Tuning a helical minibinder against an Fe/B12 periplasmic-binding domain

A phenylalanine on the target's N-terminal loop is the landmark of this site, which continues across hydrophobic residues on the neighbouring strands and helices. The target is a bacterial Fe/B12 periplasmic-binding domain-containing protein, and the binder is a helical miniprotein of 85 residues. All structures and binding effects described here come from computation, not measurement.

Target sequence: MNFPNRIICLTEETTEILYELGAEDLIVGISGYTVRPKRARKEKPRVSAFSSAKIDKIIELKPDLVLGFSDIQSDICSELIKNGINVLCFNQRSVEEILNSLIF

Starting binder: GKFALLIVVLILALIAMANPKDGDEVFKEIKDFIDKNKDEFKSEFKALKANNPKAAKIFEKLVKKADKKFGKRFFSDDDFFKFFQ

Computed backbone of the complex, before any changes:
């Protein structure tokens, strides 16, 4: 796995952080719920509407990483994994699982 | 994976900063992971700087931002800190 170049951010907070870092060029898609920063809604395709993601739209963007929350977005994460996309959905109890899945 | 350790740290740091309620616990786990694998991280970062200097700079900015947000350093000793200077 190479360093990520095409990230879909399914959370507003990860979108904001990447913009603050000057790394917004890594973002190829955002959640339809993302409001901040306002630039993101104008500059990036939205890959979810309300509470659902459009799986086909995500796949079409050819991301090398999708960031989401497993507690809220577990069905979306499961479908993306079935389609061979590198997905990292986190919750606090799964940091060890994240480490194991990326290393092993 | 190439750069597996760096990619893990990148992703977990983004997650930690995105979730401040539980971010301190995630930060501690990331720091312990880095400390346990110091030599491998040094090797991977040196290779990243050579192969993708823009990504290396983004990684440095992320680490500095996380250090500031949590009032702690990802890298707990001076040799590692010099590594990112």
């Amino acid at each position: 796995m190479n360093f990520p170049n095409r990230i879909i951010c399914l959370t507003e907070e990860t979108t904001e952080i990447l913009y603050e870092l000057g790394a917004e060029d890594l973002i190829v898609g955002i959640s339809g719920y993302t409001v901040r920063p306002k630039r993101a809604r104008k500059e990036k395709p939205r890959v979810s509407a309300f509470s659902s993601a459009k799986i086909d739209k995500i796949i079409e963007l050819k991301p090398d990483l999708v960031l989401g929350f497993s507690d809220i977005q577990s069905d979306i994460c499961s479908e993306l994994i079935k389609n061979g996309i590198n997905v990292l959905c986190f919750n606090q109890r799964s940091v060890e699982e994240i480490l194991n899945s990326l290393i092993f | 994976g190439k750069f597996a350790l760096l990619i893990v740290v990148l992703i977990l740091a983004l997650i930690a900063m995105a979730n401040p309620k539980d971010g301190d616990e995630v930060f501690k786990e990331i720091k312990d992971f880095i400390d346990k694998n110091k030599d491998e991280f040094k090797s991977e970062f040196k290779a990243l700087k050579a192969n993708n200097p823009k990504a290396a700079k983004i990684f440095e900015k992320l680490v500095k931002k996380a250090d500031k947000k949590f009032g702690k350093r990802f890298f707990s000793d001076d040799d590692f800190f010099k590594f990112f200077q």

At the start, the binder's first helix runs from target Phe3, past the strand residues Leu65, Leu88 and Phe90, to Glu13 and Ile17. Its second helix meets target Val95 and Leu99, and its third reaches Phe3, Glu20, Leu21 and Ala23. Every mutation below is in the binder, and each step is compared with the current lead, the best design up to that point.

Step 1. With I7Y+L62A, predicted binding is about the same. In the first helix, binder Ile7 rests on target Met1, Phe3 and Pro4, whereas tyrosine keeps Met1, reaches Leu65 and hydrogen-bonds to Asn86. In the third helix, alanine gives up most of Leu62's contact with target Leu21. Gains and losses may cancel, and the starting design remains the current lead.

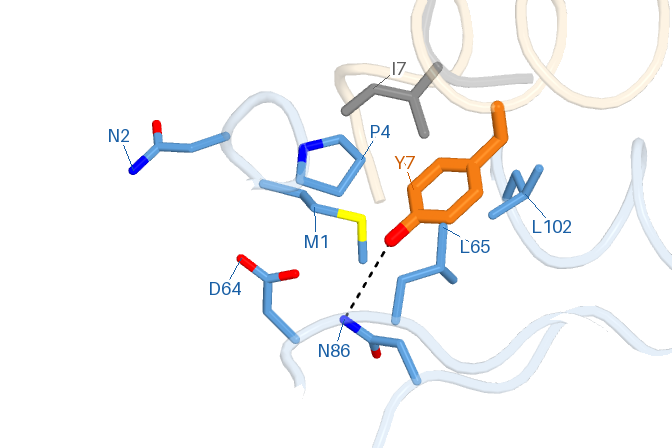
I7Y near target Met1, Pro4, Leu65 and Asn86, with the old side chain in gray, the new one in orange and target residues in blue. Throughout, dashed lines are the polar contacts of just the one model drawn; the description keeps to bonds found in a majority of the models.

Step 2. L12W is predicted to bind worse and is dropped. Binder Leu12, in the first helix, sits against target Val95, Ile98 and Leu99. The tryptophan variant has no reliable placement on the target, so its contacts cannot be read. A plausible explanation is that the rigid indole fits this aliphatic patch less well than leucine does.

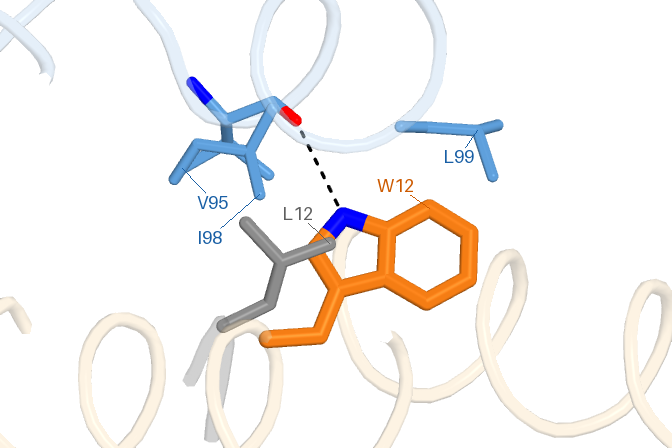
L12W beside target Val95, Ile98 and Leu99.

Step 3. N19L+K61Y is also predicted to bind worse, leaving the current lead unchanged. Binder Asn19, in the loop after the first helix, only grazes target Phe69, Phe90 and Gln92, while Lys61 in the third helix brushes Leu21. The variant cannot be positioned with confidence, and those faint original contacts do not explain why.

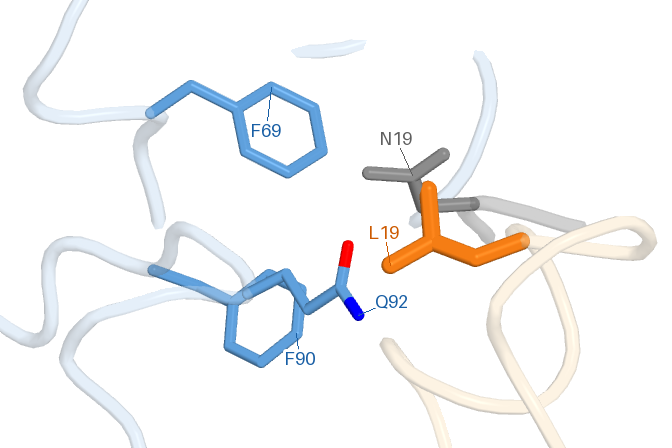
N19L with target Phe69, Phe90 and Gln92.

Step 4. I15L is predicted to bind better and becomes the current lead. Binder Ile15, in the first helix, lies on target Leu88 and Phe90, while leucine turns to Phe69. Both are hydrophobic and the same size, so shape is the likely cause. Leucine branches farther from the backbone and generally suits a helix better.

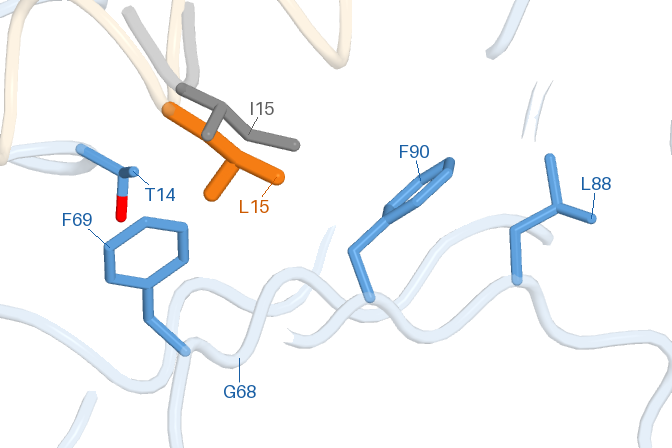
I15L among target Thr14, Phe69, Leu88 and Phe90.

Step 5. For G1S+M17L, the prediction is better binding, and both mutations carry forward. At the binder's N-terminus, Gly1 hardly reaches target Met1, but serine hydrogen-bonds to that residue's backbone and touches Phe104. Binder Leu17, in the first helix, covers target Ile17 as methionine did. Either mutation could supply the gain. Binder Ala18 also picks up target Phe90, while Leu15 leaves Phe69, so that contact from step 4 appears dispensable.

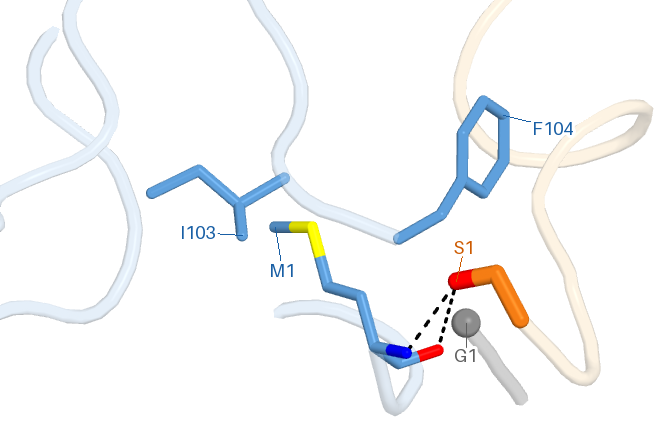
G1S near target Met1, Ile103 and Phe104.

Step 6. I7S+I11Y is predicted to bind much worse and is discarded. Serine loses binder Ile7's contacts with target Phe3 and Pro4 and only skims Met1. One helical turn along, Tyr11 keeps isoleucine's partners, target Leu88 and Ile98, and adds Leu102. A salt bridge from binder Asp22 to target Arg93 also disappears. Uncovering the loop could be costly, as could putting a large, polar-tipped ring among aliphatic residues.

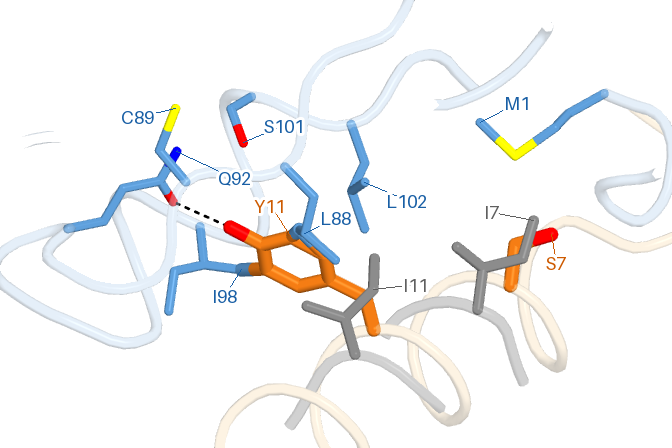
I11Y and I7S with target Met1, Leu88, Ile98 and Leu102.

Step 7. L12Y+K61H is predicted to bind far worse, so the current lead stays. Binder Leu12 contacts target Ile98 at this stage. Tyrosine adds Leu67, Phe69, Phe90 and a hydrogen bond to the backbone of Gly68, while binder His61 sits closer against Leu21 than lysine did. However, the whole binder docks differently, so these contacts belong to another arrangement and are not simple additions to the old one.

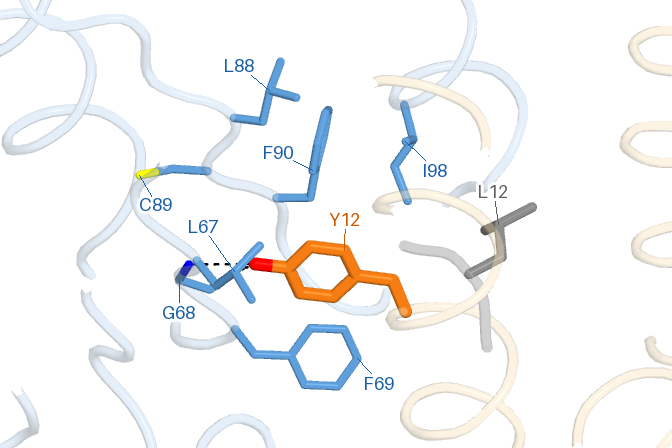
L12Y with target Leu67, Gly68, Phe69, Phe90 and Ile98.

Step 8. F33I on its own is predicted to bind much worse and is not kept. Binder Phe33, in the second helix, leans on target Val95, and with isoleucine no dependable complex emerges. The broad ring may fill space against the target, or between the binder's own helices, that a smaller aliphatic side chain cannot.

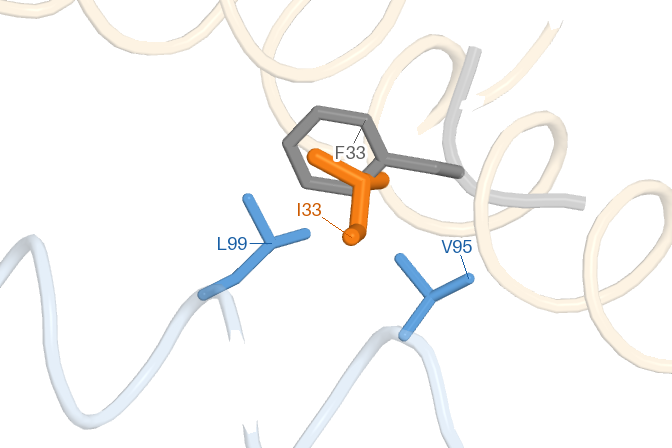
F33I near target Val95 and Leu99.

Step 9. L10F+A47E is predicted to bind better and takes over as the current lead. In the first helix, binder Leu10 touches target Phe3 and Pro4, whereas phenylalanine spans Phe3 and the strand residue Ile7. Position 47, in the second helix, has no consistent target contact as alanine or glutamate. That makes the larger hydrophobic ring the likelier contributor, though it is not tested alone. The interface also shifts: binder Ile11 gains target Phe90, Leu15 gains Val95 and Glu29 gains Leu99, while Ser1 leaves Phe104.

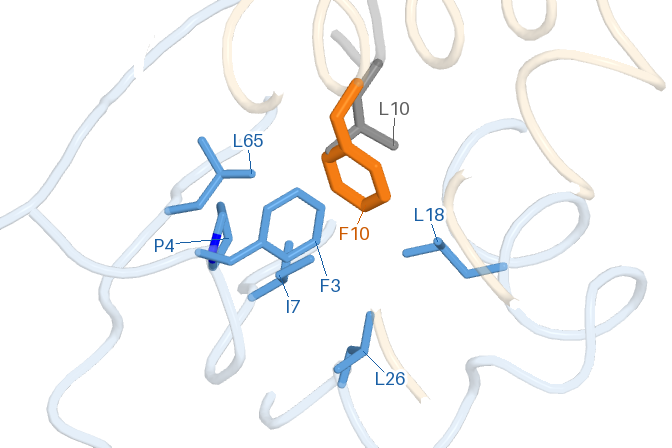
L10F with target Phe3, Pro4, Ile7 and Leu18.

Step 10. With I11L+E29K, the design is predicted to bind far worse, and neither mutation stays. Binder Ile11 bridges target Leu65 and Phe90, but leucine merely brushes Leu67. In the second helix, Lys29 reverses the charge and keeps little of glutamate's contact with target Leu99. Binder Phe10 also loses target Ile7. The swap that helps at position 15 may not transfer to position 11, although E29K could share the blame.

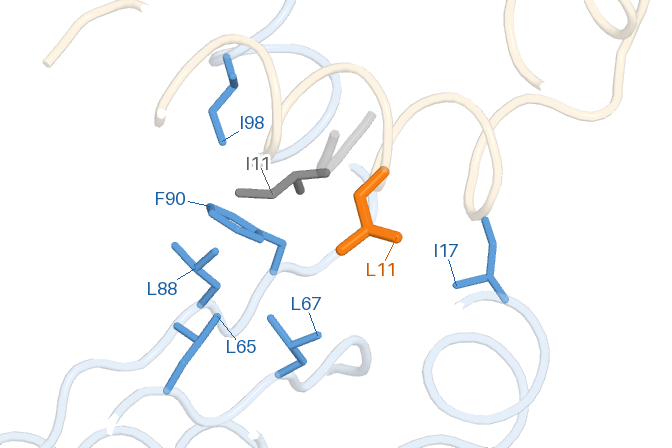
I11L among target Leu65, Leu67, Leu88 and Phe90.

Step 11. F59H+K61L is rejected because it is predicted to bind much worse. Both sites are in the binder's third helix. His59 still meets target Phe3, as phenylalanine did, and Leu61 is as marginal against Leu21 as lysine. These contacts explain little, though a polar imidazole may be a poorer partner for Phe3. Elsewhere, binder Ile11 slides from target Phe90 to Leu88, and Leu15 from Val95 to Phe90.

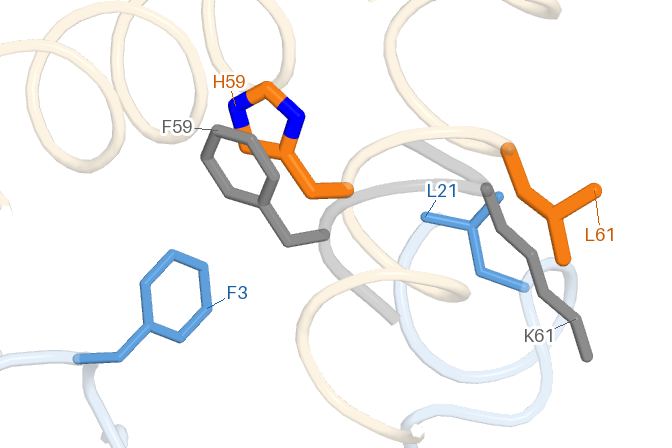
F59H and K61L with target Phe3 and Leu21.

Step 12. I7L+N19D is predicted to bind worse, and the current lead holds. Binder Leu7 keeps isoleucine's contact with target Pro4 but trades Phe3 for Met1 and Leu102. Asp19 gives up asparagine's contact with target Gln92 and only just reaches Arg93, without a salt bridge. Losing Phe3 is unlikely to be the whole story, since the tyrosine in step 1 also leaves it with no net predicted cost.

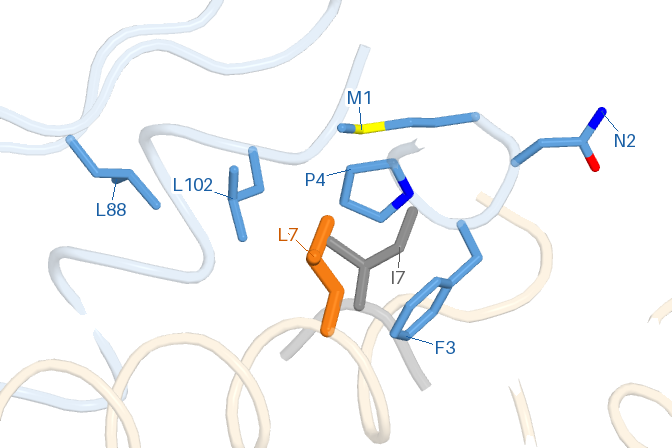
I7L near target Met1, Phe3, Pro4 and Leu102.

Step 13. F33M+K54N is predicted to bind worse and goes no further. Binder Phe33 now rests on target Leu102, while methionine makes only a glancing contact with Leu99. In the third helix, neutral Asn54 loses lysine's salt bridge to target Asp25. Either loss could matter, and the first agrees with step 8 in suggesting that position 33 benefits from its ring.

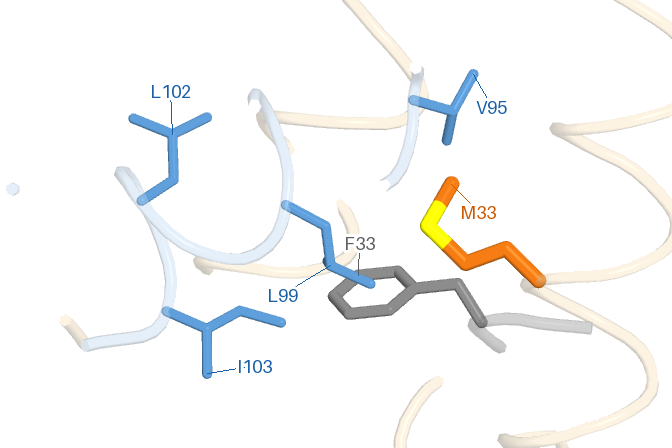
F33M with target Val95, Leu99 and Leu102.

Step 14. The prediction for F3I+L14M is worse binding, so the pair is set aside. The binder's own Phe3, in its N-terminal loop, touches target Asn2, and isoleucine adds target Phe3. In the first helix, Met14 keeps leucine's contacts with target Ile17 and Leu18 and adds Thr14. Binder Ala18 loses target Glu13, but the mutated residues' contacts do not account for the decline.

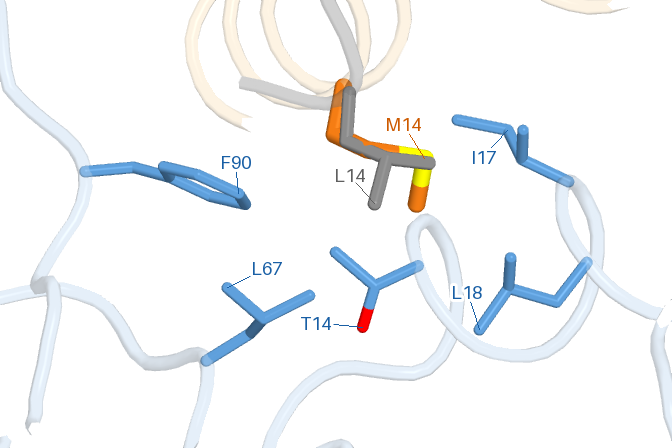
L14M beside target Thr14, Ile17 and Leu18.

Step 15. I7G+G23A is predicted to bind worse and does not replace the current lead. Without binder Ile7's side chain, only faint contacts with target Met1, Phe3 and Pro4 remain. Position 23, in the second helix, stays clear of the target with either residue. Glycine at position 7 is the likelier cause, since it removes hydrophobic surface and tends to loosen a helix.

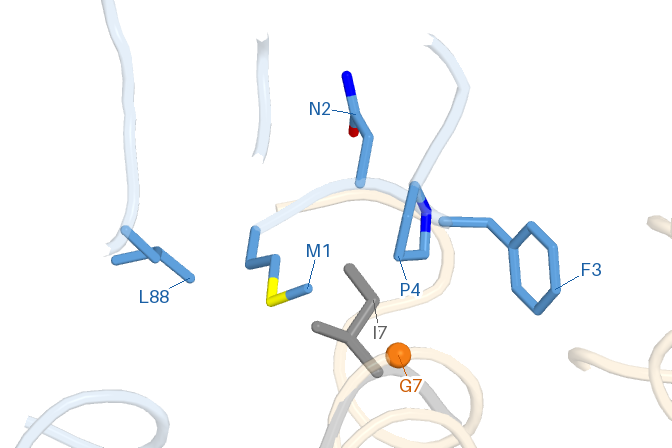
I7G near target Met1, Phe3 and Pro4.

Step 16. L14P+K61Y is predicted to bind far worse and is abandoned. Binder Leu14 normally covers target Ile17 and Leu18, and Lys61 grazes Leu21, but the variant has no trustworthy bound position. Proline lacks a backbone NH and probably disrupts the first helix. Still, K61Y also appears in step 3, which likewise gives no reliable complex, so tyrosine may contribute.

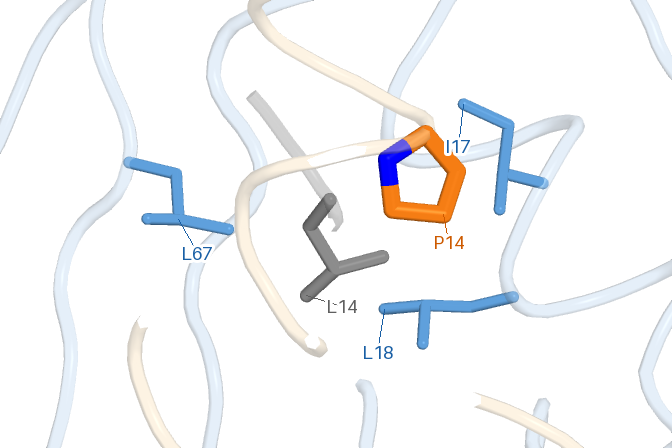
L14P, with the variant laid onto the earlier design's pose, beside target Ile17, Leu18 and Leu67.

Step 17. A55L is predicted to bind worse, so alanine stays. This third-helix position touches target Phe3 with either side chain. With leucine, binder Phe10 loses target Ile7, Leu15 loses Val95, and Glu29 moves from Leu99 to Val95. The extra bulk seems to crowd the space around Phe3 and nudge the rest of the interface.

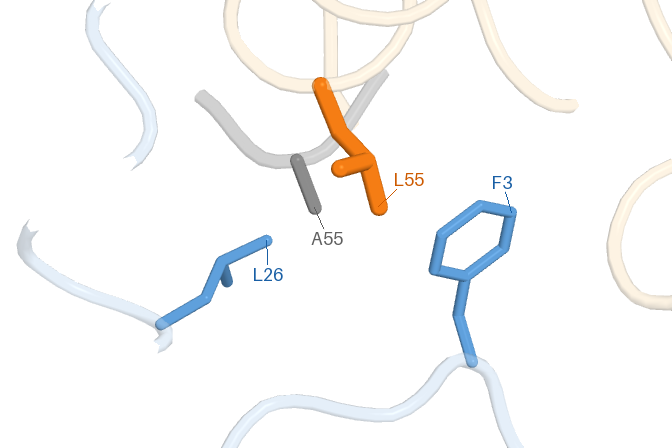
A55L with target Phe3 and Leu26.

Step 18. F10Y+I11M is predicted to bind much worse, and the current lead is retained. Binder Tyr10 keeps target Phe3 but loses phenylalanine's reach to Ile7. Met11 holds target Leu65 while exchanging Phe90 for Leu88. A hydroxyl may be unwelcome in this nonpolar spot, or flexible methionine may fit the strands less snugly than isoleucine.

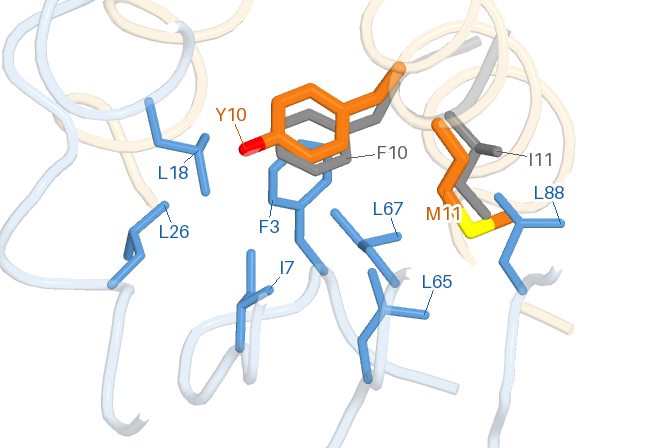
F10Y and I11M with target Phe3, Ile7, Leu65 and Leu88.

Step 19. F10H+L12M is predicted to bind far worse and is not adopted. In the current lead, binder Phe10 covers target Phe3 and Ile7, and Leu12 covers Val95, Ile98 and Leu99. The variant's placement is too uncertain to show what replaces those contacts. The result is consistent with position 10 preferring a nonpolar ring and position 12 preferring leucine's shape, but it cannot separate the two.

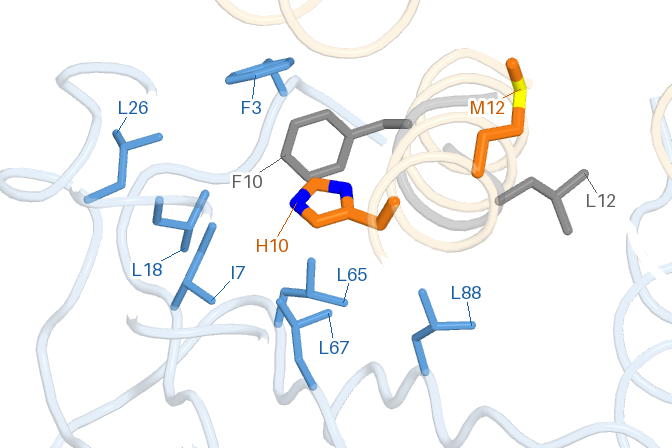
F10H and L12M with target Phe3, Ile7, Leu18 and Leu65.

The best design overall comes from step 9 and carries G1S+L10F+I15L+M17L+A47E. It is predicted to bind far better than the starting design, with a confidently modelled interface.

Final binder: SKFALLIVVFILALLALANPKDGDEVFKEIKDFIDKNKDEFKSEFKELKANNPKAAKIFEKLVKKADKKFGKRFFSDDDFFKFFQ

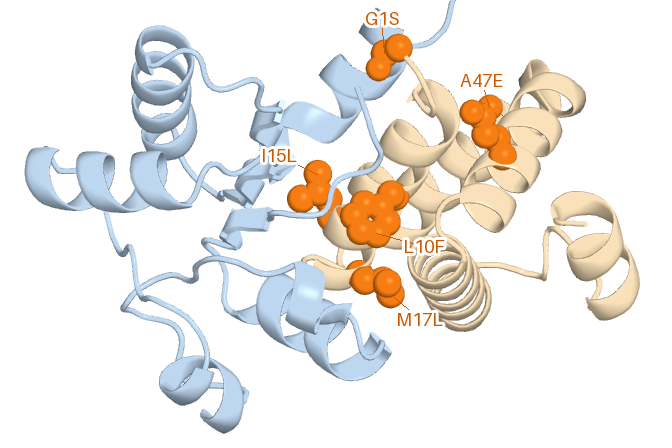
The final complex, with the target in pale blue, the binder in pale orange and the side chains that differ from the start as orange spheres.

For this target, the predictions favor a closely fitted hydrophobic first helix. That means binder Phe10 against target Phe3 and Ile7, Ile11 against Leu65 and Phe90, Leu12 against Val95, Ile98 and Leu99, and Leu15 against Asn91 and Val95. Binder Leu14 and Leu17 cover target Ile17. Binder position 7 appears to need a substantial side chain, with isoleucine retained and tyrosine tolerated in one pairing.

On the supporting helices, the predictions favor an aromatic ring at binder position 33, near target Leu102, and a small Ala55 alongside Phe59 at target Phe3. At the rim, binder Lys54 and Lys65 form modelled salt bridges with target Asp25 and Glu20, although neither is tested alone.

The clearest things to avoid are tryptophan at binder position 12, isoleucine at 33 and leucine at 55, each predicted to weaken binding by itself. Paired mutations argue more tentatively against polar rings at 10 or 59, serine or glycine at 7, proline at 14, and replacing Ile11 or Lys61. Across the site, the predictions favor side chains that fit the existing hydrophobic surface over ones that simply add bulk or contacts.